The target was a protein of the lipocalin/cytosolic fatty-acid binding domain family from Eleutherozoa, or possibly one domain of that protein.

Target sequence: MAPIDLDGTWKLVKNENLDAFLKAMGLNFAVRKMAAAATPVLEITQKGDVFKVISKGVKTHESNYTVGQEFTDKNPLNEKETSTYSPVWDGDKLRIDNKSNPEAIHVVRELIDGQLVQTQTIGSGDKAVVSKRIFAKK

The starting design was a 68-residue helical minibinder: FNEEEDRVFDEFVKFAIEYSKENGVSGDILIRAVESVINYLEKHKVKGFTVEQLAKSFLRAVEIFANQ

Structure prediction before any mutation:
């Protein structure tokens, strides 16, 4: 049984520290400016541990996975690269590690006060760069 | 960019995203067109640019890339 229900359509309402995270990811100025200006929509279909996530921003990207099972997907920041991801439940949070990247990249999704809070981290310890993207249910 | 140029560029980027959504411009072309505008500004050391100037440059780039 899934510990949280992320099913629904979610619209971005706030970014925190996004530019610093995108710089750490190696993205150029144009891409960072567009990401900061965009208000993407996440369309999430969740049936238990099975997810279909459609991100509609500057580009549209679809991911399909089952929590507990590694999956391969195109890197949404670079479509010529594929990576292996490990989605797991961490209590009431969905944690997705990029297993292909030695820089310890991971994303955590959770519900806080009815909003989807997506925390994006690259690196570890004192050198980690952490960004939040906060979505309201539409 | 100085503070004013940053504000103008940010406003231009919002225009470019909205225009692309309304006119069916792919994300790939949008990105390339915005990069083209930035490259022009840097190469020619353009100062004091306006949203209108950036939008015109962007629209020309979109037309060129859409016809490739």
């Amino acid at each position: 049984m899934a510990p949280i229900d992320l099913d629904g359509t979610w619209k971005l309402v706030k970014n925190e520290n996004l530019d610093a995270f995108l710089k750490a990811m190696g993205l150029n100025f144009a891409v960072r400016k567009m990401a900061a200006a965009a208000t993407p929509v996440l369309e999430i279909t969740q049936k238990g541990d099975v997810f279909k996530v459609i991100s509609k921003g500057v580009k549209t990207h679809e991911s399909n996975y089952t929590v507990g099972q590694e999956f391969t997907d195109k890197n949404p920041l670079n479509e010529k690269e594929t990576s292996t991801y490990s989605p797991v439940w961490d209590g009431d949070k969905l944690r997705i590690d990029n297993k292909s990247n030695p820089e310890a990249i991971h994303v955590v999704r959770e519900l806080i006060d009815g909003q989807l809070v997506q925390t994006q981290t690259i690196g570890s310890g004192d050198k980690a760069v952490v960004s939040k993207r906060i979505f309201a249910k539409k | 960019f100085n503070e004013e140029e940053d504000r103008v560029f940010d406003e231009f980027v919002k225009f470019a995203i909205e225009y692309s959504k309304e006119n069916g411009v792919s994300g790939d072309i949008l990105i390339r067109a915005v990069e083209s505008v930035i490259n022009y500004l840097e190469k020619h050391k353009v100062k004091g640019f306006t949203v209108e100037q950036l939008a015109k440059s962007f629209l020309r780039a979109v037309e060129i890339f859409a016809n490739q």

The site on the target comprised the helical residues F29, A30, V31, K33, M34 and A37, together with N28, A38, V58, K59 and E79 in loops. All structures and binding effects described here were computed, not measured. Each step was compared with the parent sequence, meaning the best design up to that point, and all mutations were in the binder.

## Step 1: D28K and V34I

Binder D28 formed a salt bridge with target K59 while lying near the like-charged E79, and binder V34 rested against target M34. Together, D28K and V34I were predicted to weaken binding greatly, and no reliable complex emerged. A lysine facing K59 may have been repelled, but the bulkier isoleucine could also have contributed.

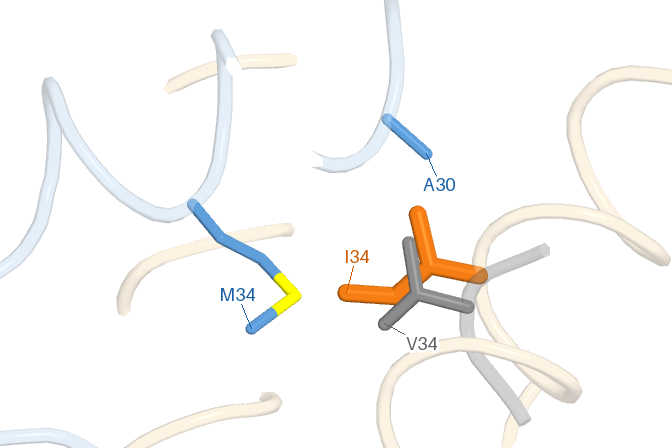
V34I beside target A30 and M34, with the old side chain in gray, the new one in orange and target residues in blue. Only one of the repeated predictions is pictured each time, with dashes for its possible hydrogen bonds; the discussion ignores those that don't recur across predictions.

## Step 2: I31L

In the second helix, binder I31 touched target M34 and V58. The I31L variant was expected to be a weaker binder. Leucine kept M34 but exchanged V58 for target V31, while binder D10 added packing against target K33. Since the two side chains are isomers, the branching of isoleucine probably suited the space between M34 and V58 better.

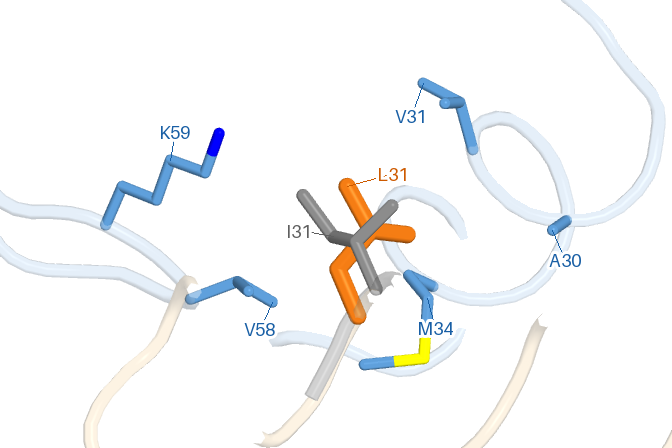
I31L among target A30, V31, M34, V58 and K59.

## Step 3: F9W and V13Q

In the first helix, binder F9 lay against target F29 and K33, and binder V13 against target K33 and M34. The combination of F9W and V13Q was computed to be highly unfavorable, leaving the binder's placement uncertain. Either the larger ring or a polar amide in a nonpolar contact might have been responsible.

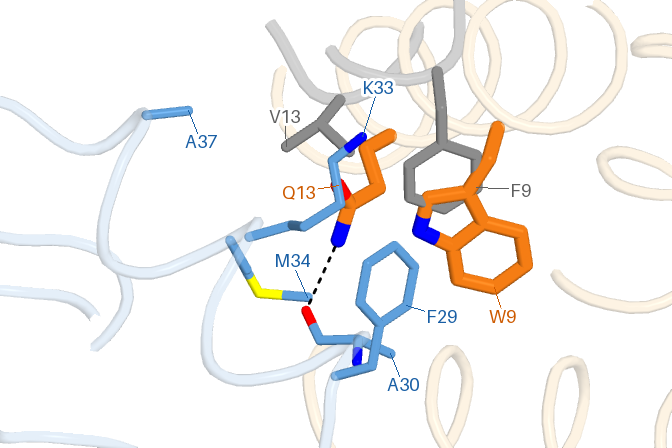
F9W and V13Q with target F29, A30, K33, M34 and A37.

## Step 4: E35P and I38V

Binder E35 made a hydrogen bond to target N28, and binder I38 contacted target F29 and A30. With E35P and I38V, predicted binding was essentially unchanged, and the parent sequence stayed.

Proline gave up the hydrogen bond but nestled against target A30 and M34, while valine kept both partners of the isoleucine. Binder L30 shifted from target M34 to V58, binder I17 lost M34, and binder F9 lost target K33. The new packing may have offset the losses, although proline usually strains a helix.

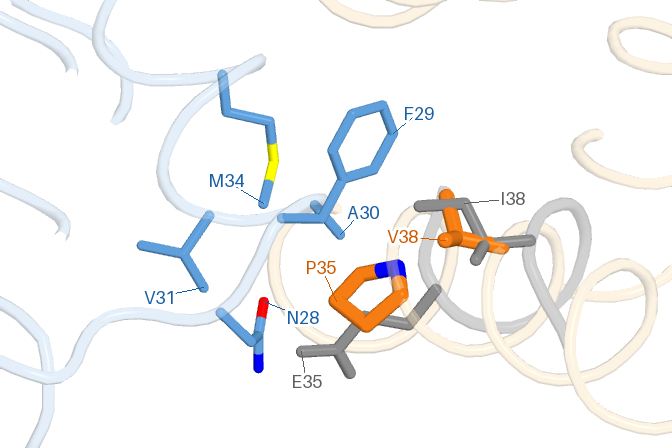
E35P and I38V with target N28, F29, A30, V31 and M34.

## Step 5: F1M and I17L

Binder F1, in the N-terminal loop, touched target F29, and binder I17, in the first helix, touched target M34 and A37. F1M with I17L was predicted to strengthen binding, and this variant became the parent sequence.

Methionine kept the F29 contact, and leucine kept A37 but left M34. Binder I31 now also reached target K59, while binder F9 lost target K33. The helices may have settled into a better fit, but neither mutation could be credited alone.

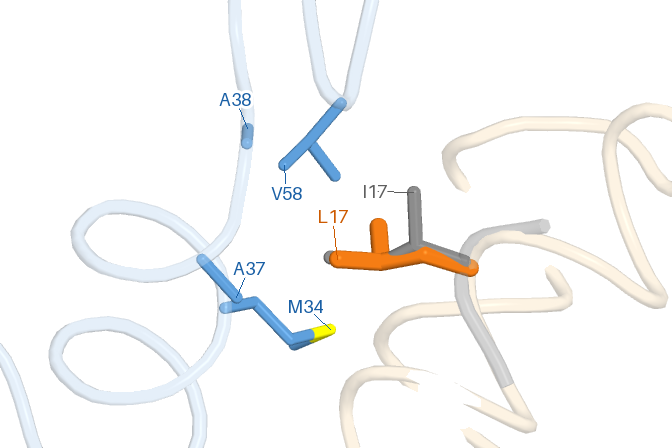
I17L near target M34, A37, A38 and V58.

## Step 6: E35M and I38V

E35M replaced the binder's hydrogen-bond partner for target N28, and I38V shortened the side chain lying on target F29 and A30. The pair was inferior by the score. Methionine merely leaned on N28 and valine only grazed A30, although binder F9 regained target K33. Valine had kept both contacts in step 4, so its fit apparently depended on the surrounding residues.

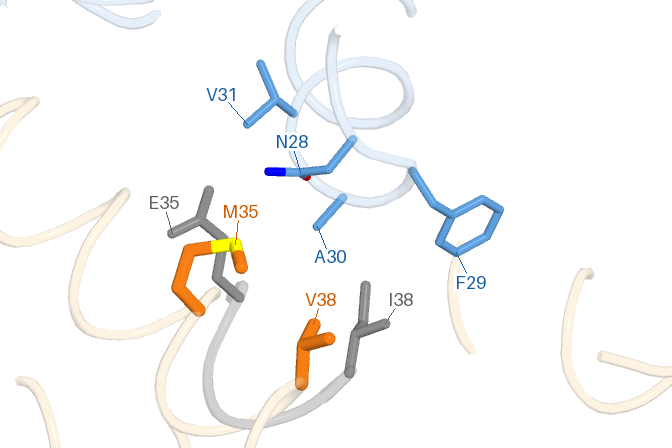
E35M and I38V facing target N28, F29, A30 and V31.

## Step 7: D6R and D28T

In the parent sequence, binder D6 formed a salt bridge with target K33, and binder D28 another with target K59. Introducing D6R and D28T was computed to be very unfavorable. Arginine found no lasting partner and threonine scarcely reached K59, though binder F9 picked up K33. Leaving both lysines with less charge compensation was the likely cost, in unknown proportions.

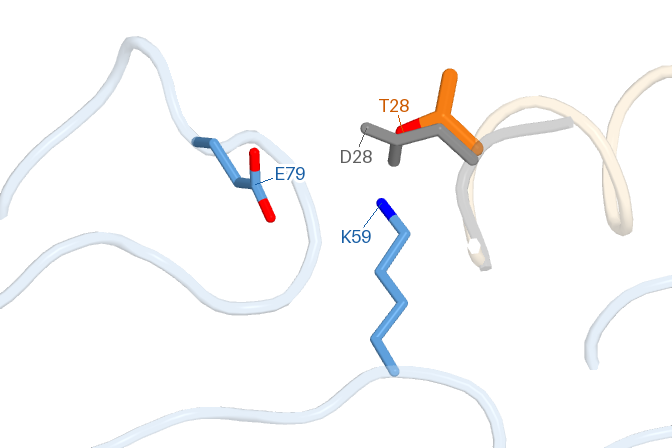
D28T near target K59 and E79.

## Step 8: A61D

Binder A61, in the third helix, had no persistent contact with the target. A61D was superior by the score and was carried forward. The aspartate made no persistent contact either, so the interface did not explain the gain. An effect on the binder's fold or overall charge was possible.

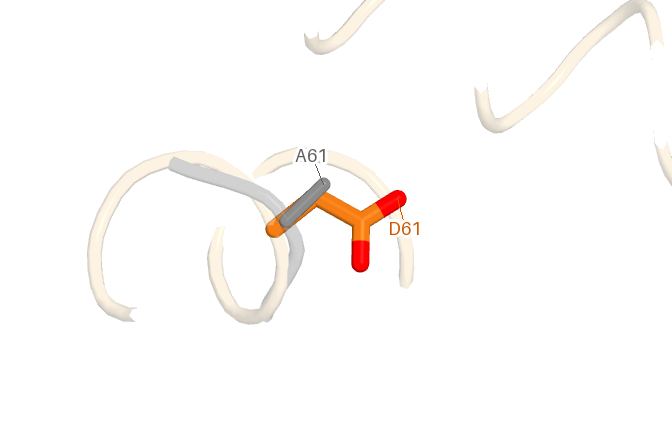
A61D, with no target residue close enough to be drawn.

## Step 9: F9L

F9L removed the aromatic ring with which binder F9 met target F29. The change was computed to be about neutral and was not retained. Leucine preserved the contact, suggesting that an aliphatic side chain could do the work of the ring.

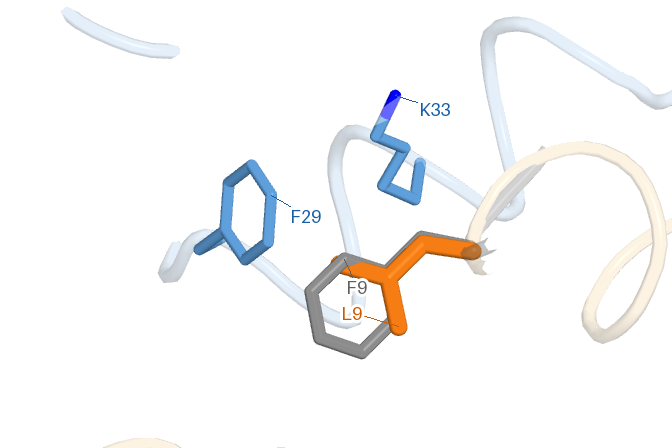
F9L beside target F29 and K33.

## Step 10: E35D

Binder E35, which now touched target A30 as well as hydrogen-bonding to target N28, was shortened by one methylene group. The E35D variant was expected to be a much weaker binder. Aspartate kept both interactions, so the contacts did not account for the drop. Its shorter reach may have imposed a poorer geometry on the interface.

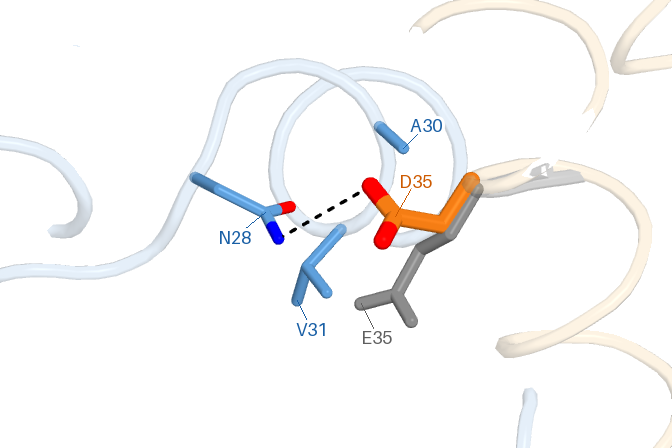
E35D with target N28, A30 and V31.

## Step 11: F9M and E35Y

F9M altered the binder residue resting on target F29, and E35Y the one engaging target N28 and A30. The two were predicted to weaken binding sharply, and the complex could not be modelled with confidence. Tyrosine may have been too bulky for its place, but the part played by methionine was not separated.

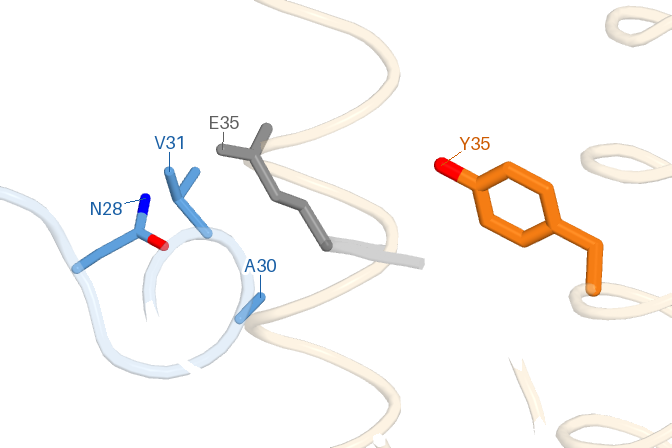
E35Y, laid onto the pose of the parent sequence, with target N28, A30 and V31.

## Step 12: S26D and E42M

Binder S26 sat in a loop without a stable target contact, and binder E42, in the second helix, only brushed target F29. The variant carrying S26D and E42M was far inferior by the score and had no dependable binding mode. Such slight original contacts offered no explanation, and a disturbance within the binder remained possible.

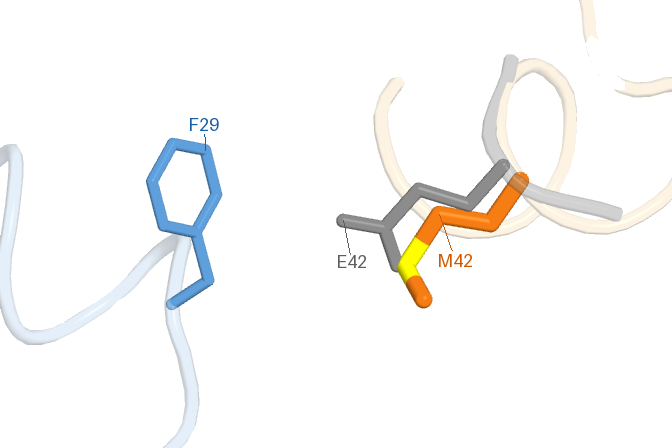
E42M, superimposed on the pose of the parent sequence, near target F29.

## Step 13: E35L

E35L put a branched hydrocarbon where binder E35 had met target N28 and A30. On its own, it was computed to be strongly unfavorable, and no convincing complex was found. Leucine could not form the hydrogen bond and presumably lacked the compensating fit that the compact proline had found in step 4.

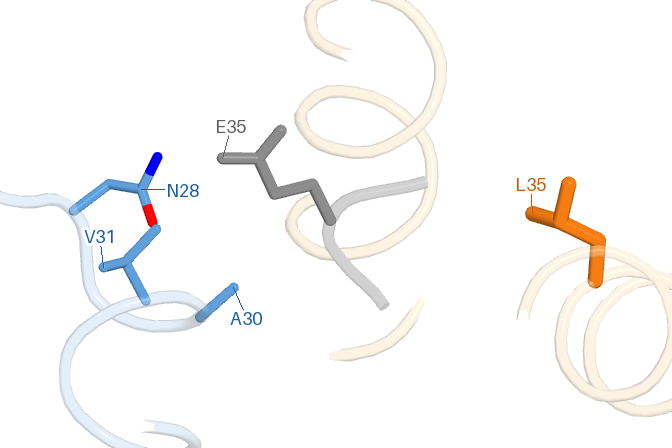
E35L, placed on the pose of the parent sequence, with target N28, A30 and V31.

## Step 14: E35K

E35K reversed the charge of the same binder residue, the partner of target N28 and A30. A much weaker binder was expected from this mutation. Lysine only skimmed target N28, A30 and V31, apparently supplying neither a hydrogen bond nor close packing. Charge could not be the whole story at this position, given the result with aspartate.

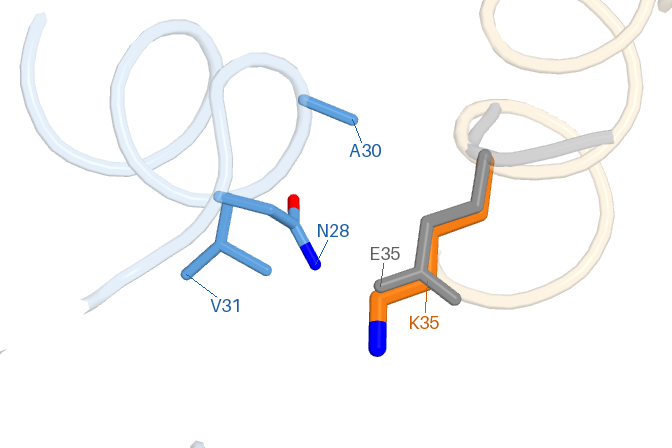
E35K opposite target N28, A30 and V31.

## Step 15: S20G and A66K

Neither binder S20, in the first helix, nor binder A66, in the third, was in steady contact with the target. S20G with A66K was predicted to strengthen binding, and both entered the parent sequence. The new residues made no steady contacts either, and binder L30 lost its contact with target M34. Any benefit was probably indirect and could not be assigned to one mutation.

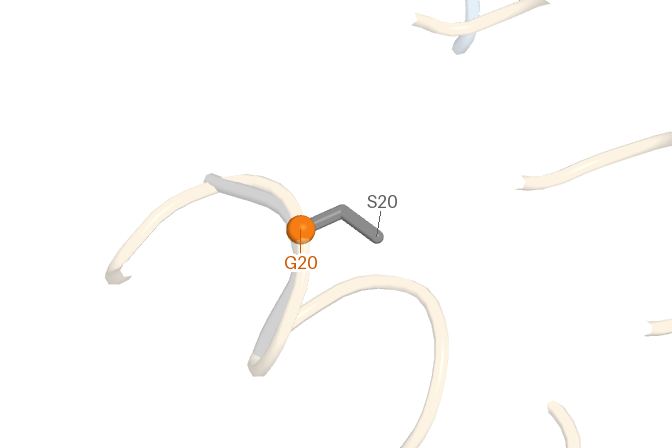
S20G, with no target residue near enough to be shown.

## Step 16: V13L and D28E

V13L and D28E each added one carbon, to the binder residue touching target K33 and M34 and to the one paired with target K59, respectively. The result was far inferior by the score.

Leucine kept K33 but lost M34, and glutamate hardly touched K59. Binder D6 also lost its salt bridge to K33, while binder F9 gained contact with that lysine. One or both longer side chains may have pushed the interface out of register.

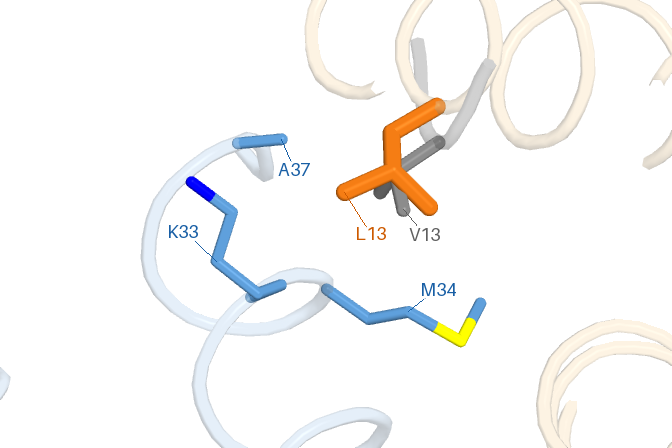
V13L with target K33, M34 and A37.

## Step 17: D10M and E35Q

Binder D10 formed a salt bridge with target K33, and binder E35 engaged target N28 and A30. Neutralizing both through D10M and E35Q was predicted to weaken binding. Methionine packed against K33, as did binder F9, while glutamine kept A30 but not the hydrogen bond. The added nonpolar contact apparently failed to repay the loss of two polar interactions.

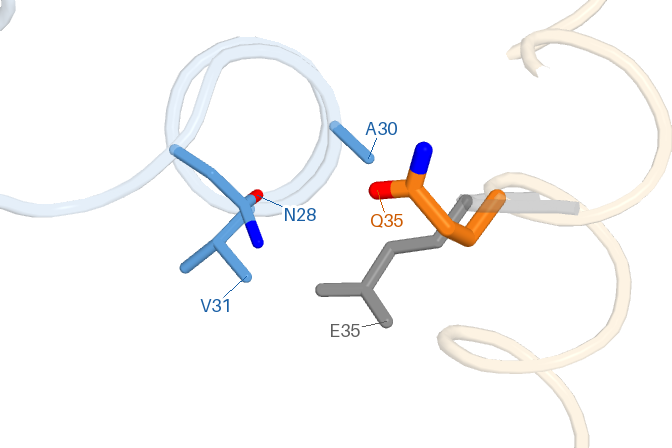
E35Q alongside target N28, A30 and V31.

## Step 18: F9I and D28N

F9I changed the binder's contact with target F29, and D28N removed the charge that paired with target K59 close to E79. The variant was about level with the parent sequence by the score and was not adopted.

Isoleucine touched target F29 and K33, asparagine hydrogen-bonded to K59, and binder L17 lost a contact with target V58. Asparagine, much the same size as aspartate, may have balanced the lost salt bridge by escaping repulsion from E79.

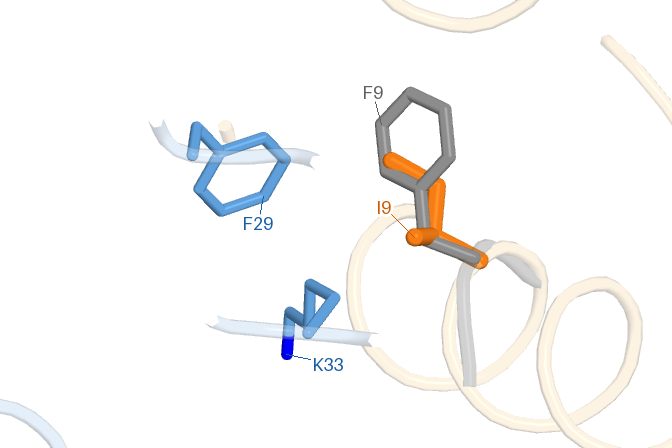
F9I next to target F29 and K33.

## The final design

The best design was that of step 15, carrying F1M, I17L, S20G, A61D and A66K. It was far superior to the starting design by the score, and its interface was predicted with confidence.

Final sequence: MNEEEDRVFDEFVKFALEYGKENGVSGDILIRAVESVINYLEKHKVKGFTVEQLAKSFLRDVEIFKNQ

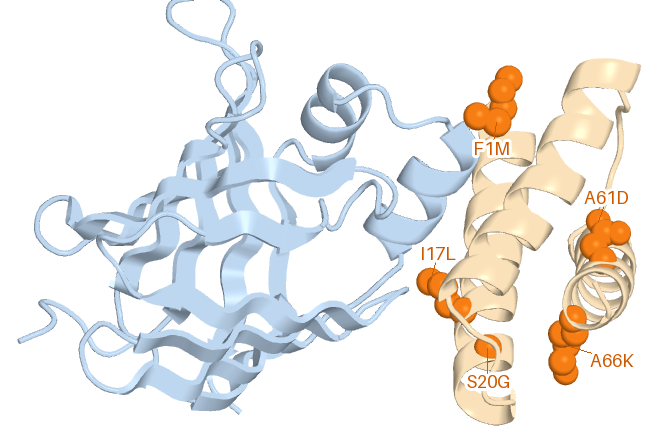
The whole final complex, with the target in pale blue, the binder in pale orange and the side chains that differ from the start as orange spheres.

## What the target wants from a binder

The predictions favored a nonpolar core flanked by precisely placed polar groups. Binder V13, I31 and V34 surrounded target M34, with I31 also reaching target V58 and K59, where it was preferred to leucine. Binder L17 covered target A37, A38 and V58, and binder M1, F9 and I38 gathered around target F29. Position 9 accepted leucine and, in a pair of mutations, isoleucine.

At the rim, the favored designs set binder D6 and D10 against target K33, and a short side chain at position 28 against target K59, either aspartate or possibly asparagine. Binder position 35 was best served by glutamate, hydrogen-bonded to target N28 and touching A30. Only proline, accompanied by I38V, matched it.

The predictions argued against aspartate, leucine or lysine at binder position 35. Less certainly, because these mutations came in pairs, they also argued against removing the acids facing K33, enlarging positions 13 and 34, and placing lysine, threonine or glutamate at position 28. Some computed gains arose away from the interface, so positions that did not touch the target also merited exploring.